Substitutions in a nanobody designed against a bacterial acyltransferase

The target was a bacterial acyltransferase, or possibly one domain of it, with the sequence: MNSVTIESDILLAVFVHITDHSHEYRKVGLPIRIQSVFSKGPVVIKKGAWLAFGCHVLSGVTVGEYSVVAANSVVTKDVPPYSVVAGNPAHIVSAYDFEEKCWKRVEKSAKG

The site lay mainly on its C-terminal strands and loops, which mix hydrophobic and charged residues. The starting nanobody was: EVQLVESGGGLVQAGGSLRLSCVASGIDIGSKYMAWYRQPPGNERDWVATIFGSSLIYADSVKGRFTVSRDNAKNTLYLQMNSLEPEDTATYYCWDAEDNIWGQGTLVTVSS

Predicted structure:
């Protein structure tokens, strides 16, 4: 059983897409259209999140509290609370530092 | 290869304490955005706490009872859990949000 749960104080911009399932394609020799539908689990949008214009959220994803999904992003994995994710596939680009009281860019993992 | 391994879970009476460890290999946890999540039996994952640089952020349900810390010399993230209650029963996971790496989880059962 799959679901999409949207908590309070969410801002959803135009053309946001949230999907709790996808098509199975991995059986070689069968057309994709007849293979089963699958899901990686429910989608949860936590309190205070902002999903900007044109973003997509795939199955099994939790979008954390007070997070931002930047415009046109494709979210394939969980979004940390108090962070901004961007891209396709989306990755964390900044997070709020409560000690310094400012948003700080997040250093990307070693990809040249 | 990048790996996070949690330990320290177990059975504890209400009011008790546990300290969870998350040992990282293949990455330096340094000042990364690291988080603890928990998944109660039959429920979705809930955010517990975050450490990002010097910033510590806690979910309201654990604030004042749980403390997150890290020891960079041991490349280890800790979650000190005090005044445990039955609703704290869950599998606890550490998460490297920047690389999207989850540990295997450690089960905490709070009886009574």
């Amino acid at each position: 059983m799959n679901s999409v749960t949207i908590e309070s104080d969410i801002l959803l911009a135009v053309f946001v897409h949230i999907t709790d399932h996808s098509h199975e394609y991995r059986k070689v020799g069968l057309p994709i259209r007849i293979q089963s539908v699958f899901s990686k689990g429910p989608v949860v949008i936590k309190k205070g999140a902002w999903l900007a214009f044109g973003c997509h959220v795939l199955s099994g994803v939790t979008v954390g509290e007070y997070s931002v999904v930047a415009a046109n992003s494709v979210v394939t994995k969980d979004v940390p609370p108090y962070s901004v994710v961007a891209g396709n596939p989306a990755h964390i680009v900044s997070a709020y530092d409560f000690e310094e009281k400012c948003w700080k860019r997040v250093e990307k993992s070693a990809k040249g | 290869e990048v790996q996070l391994v949690e330990s320290g879970g177990g059975l504890v009476q209400a009011g008790g304490s546990l300290r969870l460890s998350c040992v990282a290999s293949g990455i330096d946890i340094g000042s990364k955005y690291m988080a603890w999540y928990r998944q109660p039996p039959g429920n979705e994952r809930d955010w517990v706490a975050t450490i990002f640089g010097s910033s510590l952020i806690y979910a309201d349900s654990v604030k004042g009872r749980f403390t997150v810390s890290r020891d960079n010399a041991k490349n280890t993230l800790y979650l000190q859990m005090n005044s445990l209650e039955p609703e704290d029963t869950a599998t606890y996971y550490c998460w490297d949000a920047e690389d999207n790496i989850w540990g295997q989880g450690t089960l905490v059962t709070v009886s009574s």

Structures and binding outcomes alike were predictions, with no experimental measurements behind them. Residues were numbered sequentially along each chain, not by an antibody scheme. Each mutant was made from, and compared with, the best nanobody so far, termed the baseline.

Mutant 1. Changing phenylalanine 52 to tryptophan in CDR2 was predicted to be deleterious. The phenyl ring had rested against target Ala95, Lys104 and Val106, whereas the mutant could not be placed reliably. The larger indole may have fitted this surface less well.

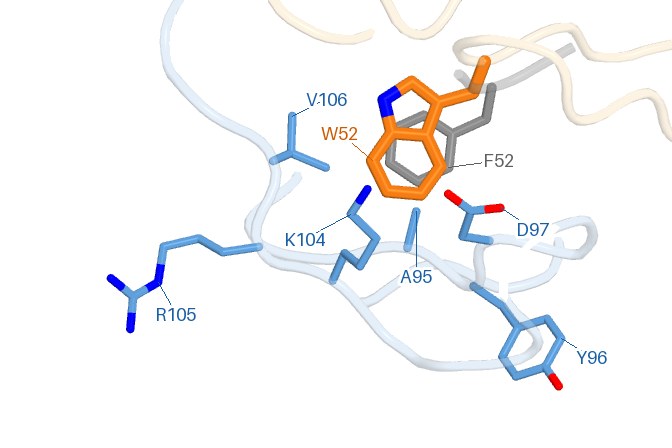
Phenylalanine 52 to tryptophan, with the old side chain gray, the new one orange, and target residues, including Ala95, Lys104 and Val106, blue. The close-ups each come from a single predicted structure, whose polar contacts are dashed; the description keeps to bonds found in a majority of the models.

Mutant 2. Glutamate 98 to valine in CDR3 was predicted to strengthen binding greatly and became the baseline. The glutamate had lain against target Ile92 and Val106; valine instead met target Lys108, and binder Lys32 gained a hydrogen bond to target Ser109. Removing a charge from hydrophobic surroundings probably helped.

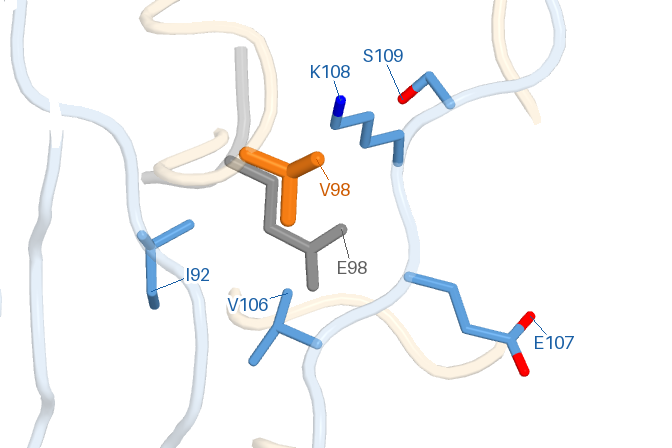
Glutamate 98 to valine, with target Ile92, Val106, Lys108 and Ser109.

Mutant 3. Phenylalanine 52 to isoleucine, serine 55 to glutamine and valine 98 to proline were together predicted to be strongly deleterious. No dependable binding mode emerged. In the baseline, binder Phe52 had covered target Ala95, Tyr96, Lys104 and Val106, binder Ser55 had hydrogen-bonded to the backbone of target Phe98, and binder Val98 had touched target Lys108. The three effects could not be separated.

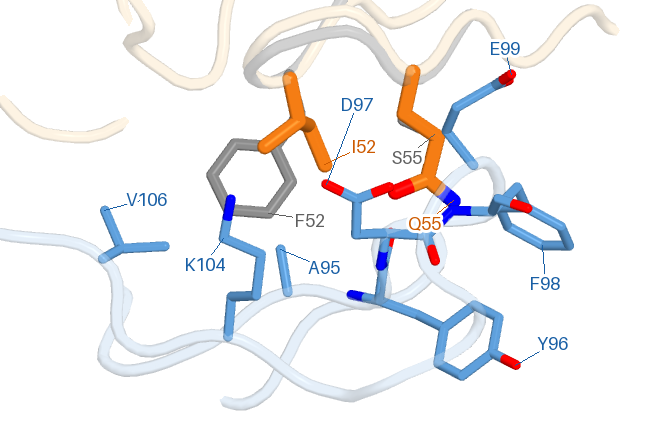
Phenylalanine 52 to isoleucine and serine 55 to glutamine, overlaid on the baseline pose beside target Ala95, Asp97, Phe98 and Val106.

Mutant 4. Isoleucine 27 to valine in CDR1, with glycine 53 to arginine in CDR2, was predicted to be beneficial, and both were kept. Neither original residue had made a lasting contact. Arginine formed salt bridges with target Asp97 and Glu100 despite lying against the like-charged Lys104, while valine only grazed target Ser109. Binder Ser55 also settled against target Phe98. Charge pairing was the likeliest explanation, although this mutant did not isolate it.

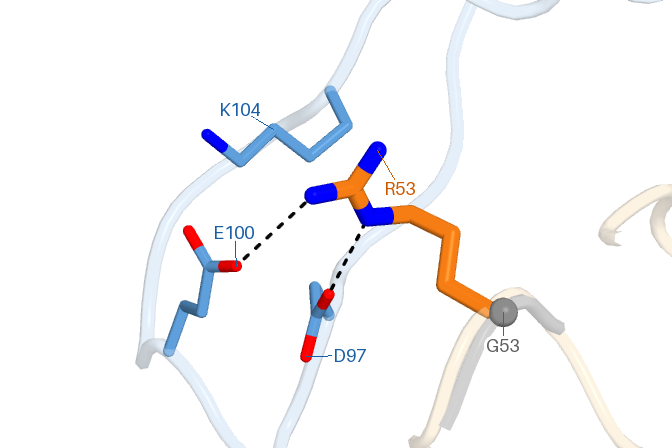
Glycine 53 to arginine, with target Asp97, Glu100 and Lys104.

Mutant 5. Weaker binding was predicted for aspartate 28 to threonine, serine 54 to alanine and isoleucine 57 to glutamate. Binder position 28 remained unengaged, alanine loosened the contact with target Glu99, and binder Asp60 lost a salt bridge to target Lys47. The glutamate kept isoleucine's contacts with target Tyr82 and Phe98, but a carboxylate plausibly suited these aromatic rings poorly.

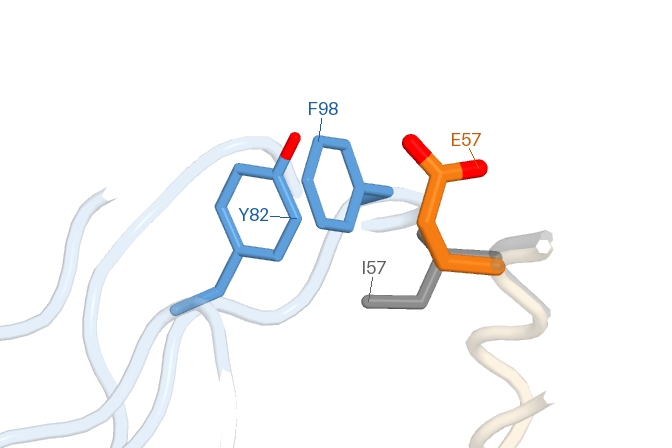
Isoleucine 57 to glutamate, with target Tyr82 and Phe98.

Mutant 6. On its own, phenylalanine 52 to isoleucine was predicted to weaken binding severely. The ring had spanned target Ala95, Tyr96, Asp97, Lys104 and Val106, and without it the nanobody's placement became uncertain. A shorter, branched side chain apparently could not replace the flat aromatic face.

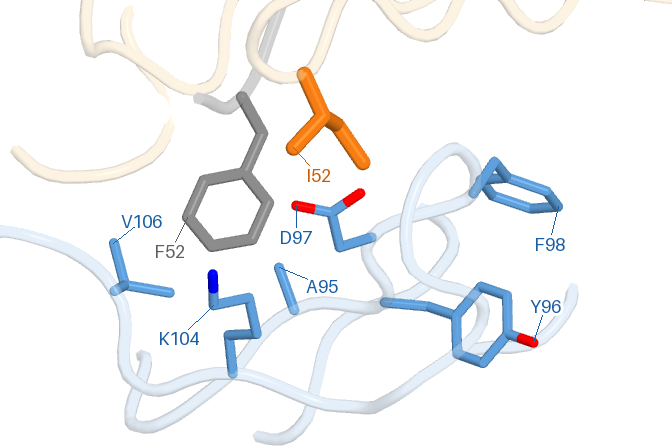
Phenylalanine 52 to isoleucine, with target Ala95, Tyr96, Asp97, Lys104 and Val106.

Mutant 7. Combining phenylalanine 52 to tryptophan, arginine 53 to glycine and valine 98 to isoleucine was predicted to be deleterious. Tryptophan retained most of the phenyl ring's contacts, and isoleucine added target Val106. However, glycine gave up the salt bridges to target Asp97 and Glu100, and binder Ser55 and Ala97 lost their packing against target Phe98 and Pro80, respectively. Either CDR2 substitution could have contributed.

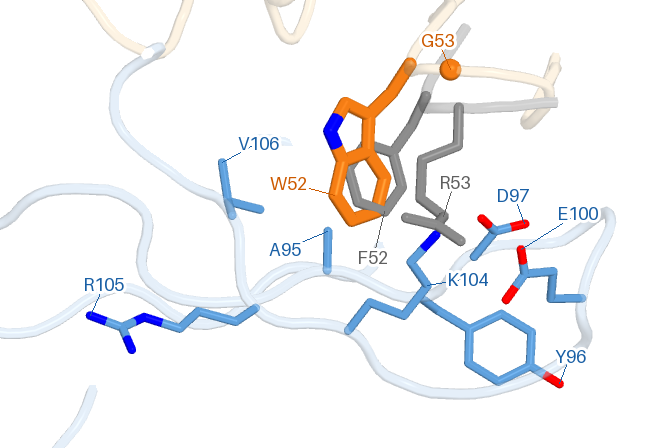
Phenylalanine 52 to tryptophan and arginine 53 to glycine, with target Ala95, Asp97, Glu100 and Lys104.

Mutant 8. Asparagine 100 to aspartate in CDR3 was predicted to be neutral, so the baseline stood. Both side chains touched target Lys77, and aspartate added a salt bridge to it. The cost of stripping water from the charges may have offset their attraction.

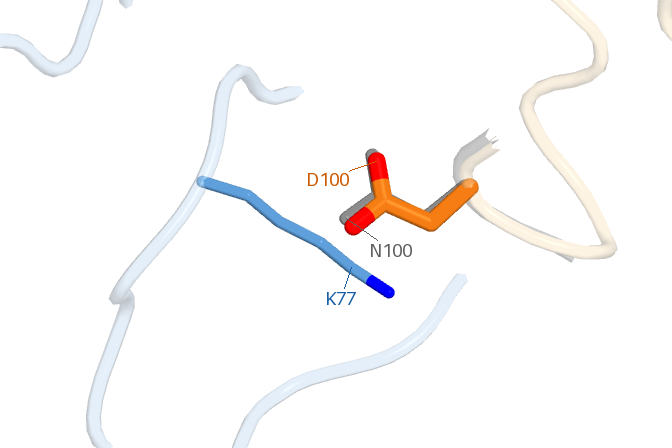
Asparagine 100 to aspartate, with target Lys77.

Mutant 9. For glycine 26 to tyrosine in CDR1, the prediction was neutral and the baseline was retained. Glycine had brushed target Lys111 and Gly112, while tyrosine found no stable partner, suggesting that its ring added no useful interface.

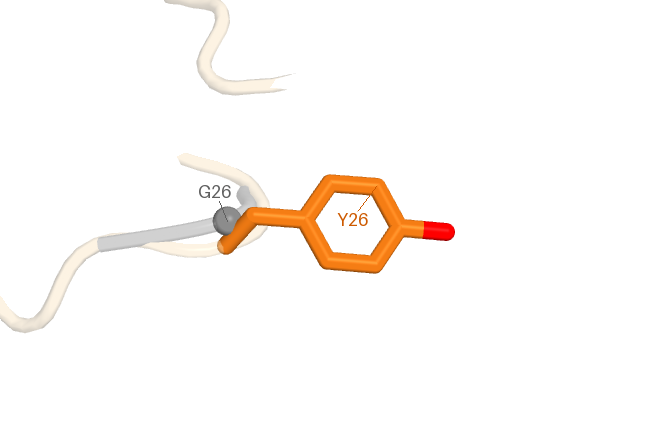
Glycine 26 to tyrosine, with no target residue near enough to be drawn.

Mutant 10. Three CDR1 substitutions, glycine 26 to leucine, lysine 32 to leucine and tyrosine 33 to isoleucine, were predicted to weaken binding. Binder Leu26 made no persistent contact, and binder Leu32 replaced a hydrogen bond to target Ser109 with simple packing. The isoleucine kept target Pro80 and Ile92 and exchanged Ala95 for Val106, but lost tyrosine's hydrogen bond to the target Pro81 backbone. The bridge from binder Asp60 to target Lys47 also disappeared. These polar losses may together have been responsible.

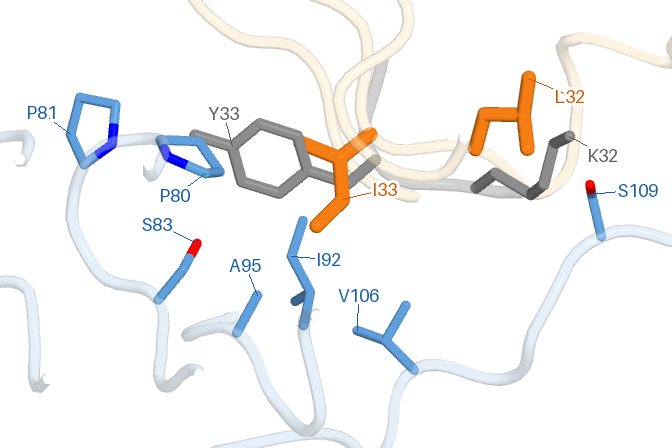
Tyrosine 33 to isoleucine and lysine 32 to leucine, with target Pro80, Pro81, Ile92 and Ser109.

Mutant 11. Lysine 32 to serine was predicted to be neutral and was not adopted. Serine preserved the hydrogen bond to target Ser109, implying that a positive charge was dispensable here. Elsewhere, gains such as a backbone hydrogen bond between binder Gly26 and target Gly112 accompanied losses such as the bridge from binder Arg53 to target Glu100.

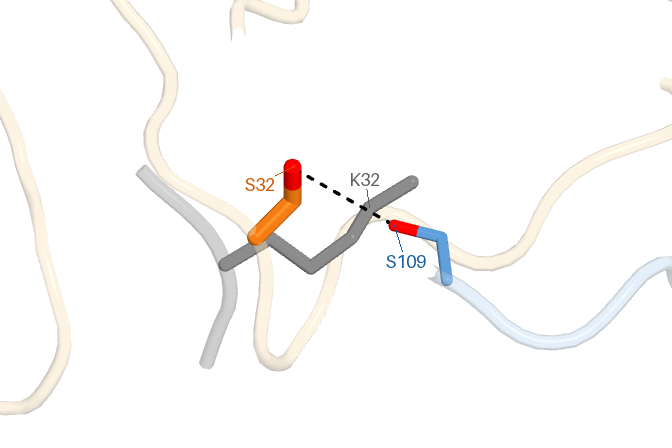
Lysine 32 to serine, with target Ser109.

Mutant 12. Lysine 32 to threonine, alanine 97 to valine and asparagine 100 to aspartate were predicted to strengthen binding, and all entered the baseline. In CDR3, valine reached target Ile92 as well as Pro80, while aspartate stayed against target Lys77. Threonine only skimmed target Ser109, but binder Asp28 and Ser31 gained hydrogen bonds to the backbone of target Ala110. Binder Tyr33 lost its hydrogen bond, and binder Phe52 its contacts with target Tyr96 and Asp97. Fuller hydrophobic packing and the new CDR1 bonds may have outweighed these losses, but no single substitution could be credited.

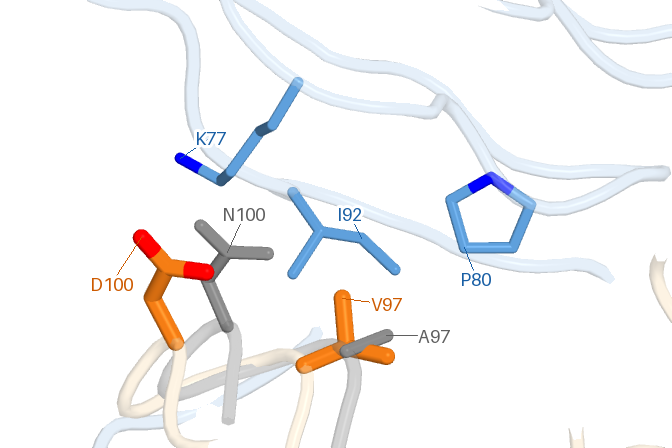
Alanine 97 to valine and asparagine 100 to aspartate, with target Lys77, Pro80 and Ile92.

Mutant 13. Aspartate 28 to glutamate with serine 54 to leucine was predicted to be neutral, and neither was kept. The backbone hydrogen bond to target Ala110 survived, while leucine scarcely reached target Glu99, serine's former partner. Added contacts, including a salt bridge from binder Asp99 to target Lys111, brought no evident advantage.

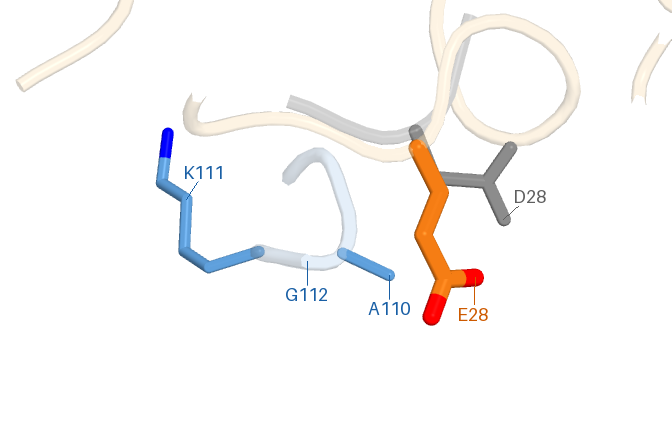
Aspartate 28 to glutamate, with target Ala110, Lys111 and Gly112.

Mutant 14. A deleterious effect was predicted for arginine 53 to tyrosine. The ring still lay against target Lys104, but the salt bridges to target Asp97 and Glu100 were gone, and binder Ser54 lost contact with target Glu99. This single substitution suggested that the acidic patch favored positive charge over bulk alone.

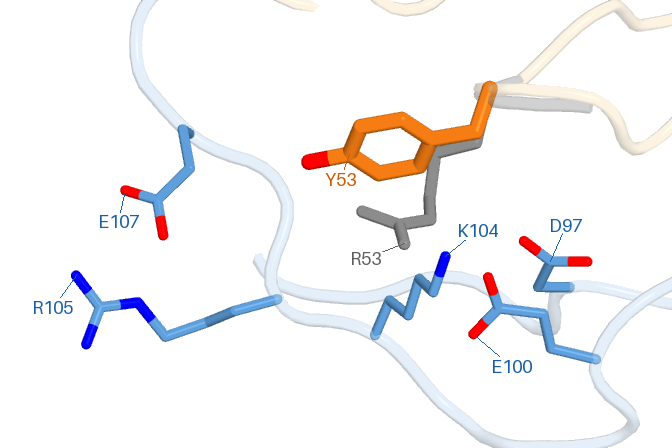
Arginine 53 to tyrosine, with target Asp97, Glu100 and Lys104.

Mutant 15. Tyrosine 33 to histidine, phenylalanine 52 to valine and aspartate 99 to tyrosine were predicted to weaken binding greatly. The complex could not be modelled with confidence. The two original rings had covered target Pro80, Ile92, Ala95, Lys104 and Val106, and the aspartate had hydrogen-bonded to target Ser109. By analogy with mutant 6, loss of the phenyl ring was a likely contributor.

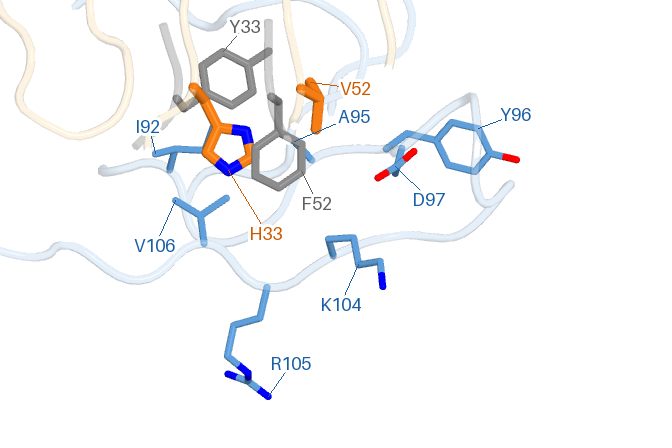
Phenylalanine 52 to valine and tyrosine 33 to histidine, with target Ile92, Ala95, Lys104 and Val106.

Mutant 16. Aspartate 28 to tyrosine was predicted to be neutral, leaving the baseline unchanged. Like aspartate and glutamate, tyrosine lay against target Ala110 and hydrogen-bonded to it through the main chain, which probably explained the tolerance for such different side chains.

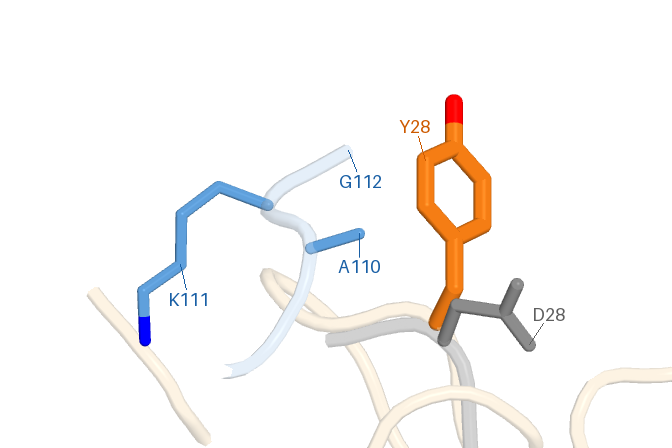
Aspartate 28 to tyrosine, with target Ala110, Lys111 and Gly112.

Mutant 17. Valine 27 to isoleucine, aspartate 28 to threonine and valine 98 to threonine were jointly predicted to be deleterious. Isoleucine met target Ser109 more firmly and binder Tyr33 regained its hydrogen bond, but binder residues 28 and 31 both let go of target Ala110. Binder Thr98 pressed against target Val106 and Lys108, which valine had touched only lightly. A β-branched residue at binder position 28 may have disturbed the backbone pairing, or the hydroxyl at 98 may have suited its nonpolar neighbor poorly.

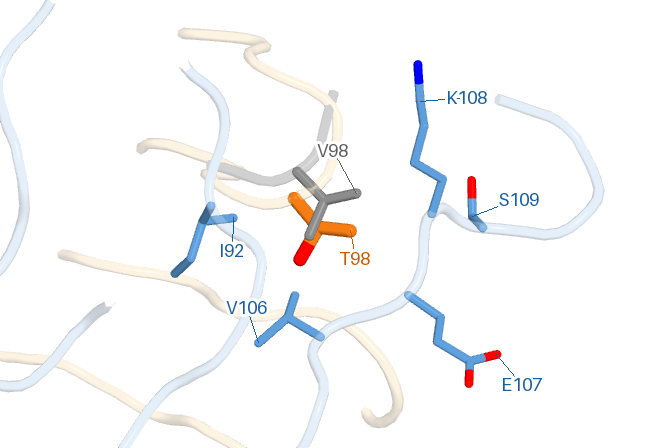
Valine 98 to threonine, with target Ile92, Val106 and Lys108.

Mutant 12 was the best design overall and was predicted to bind far more strongly than the starting nanobody. It had acquired Val27, Thr32, Arg53, Val97, Val98 and Asp100, and its interface was modelled with confidence. Its sequence was: EVQLVESGGGLVQAGGSLRLSCVASGVDIGSTYMAWYRQPPGNERDWVATIFRSSLIYADSVKGRFTVSRDNAKNTLYLQMNSLEPEDTATYYCWDVVDDIWGQGTLVTVSS

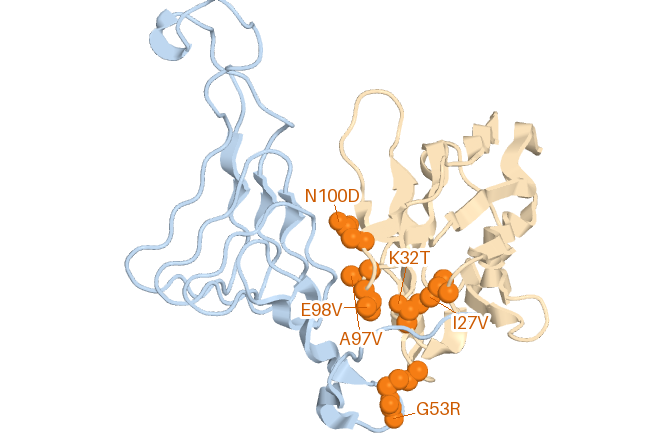
The final complex, with the target pale blue, the binder pale orange and side chains that differ from the start as orange spheres.

The predictions favored a hydrophobic center to the interface: binder Phe52 against target Ala95, Lys104 and Val106, and binder Tyr33 and Val97 against target Pro80 and Ile92. Binder Ile57 covered target Phe98, while binder Trp47 and Trp95, which were never varied, covered target Pro81 and Pro80. Around this center, the models preferred arginine at binder position 53, facing target Asp97 and Glu100, and a small nonpolar valine at binder position 98. The best design also held the backbone of target Ala110 through hydrogen bonds from CDR1.

The predictions argued most clearly against replacing binder Phe52 with either a branched aliphatic residue or a larger ring, removing the charge of binder Arg53, or leaving glutamate at binder position 98. Combined substitutions cautioned, less directly, against glutamate at binder position 57, threonine at 28 and loss of the tyrosine at 33. Added bulk at binder positions 26 and 28, or a lone new salt bridge to target Lys77, offered no predicted gain.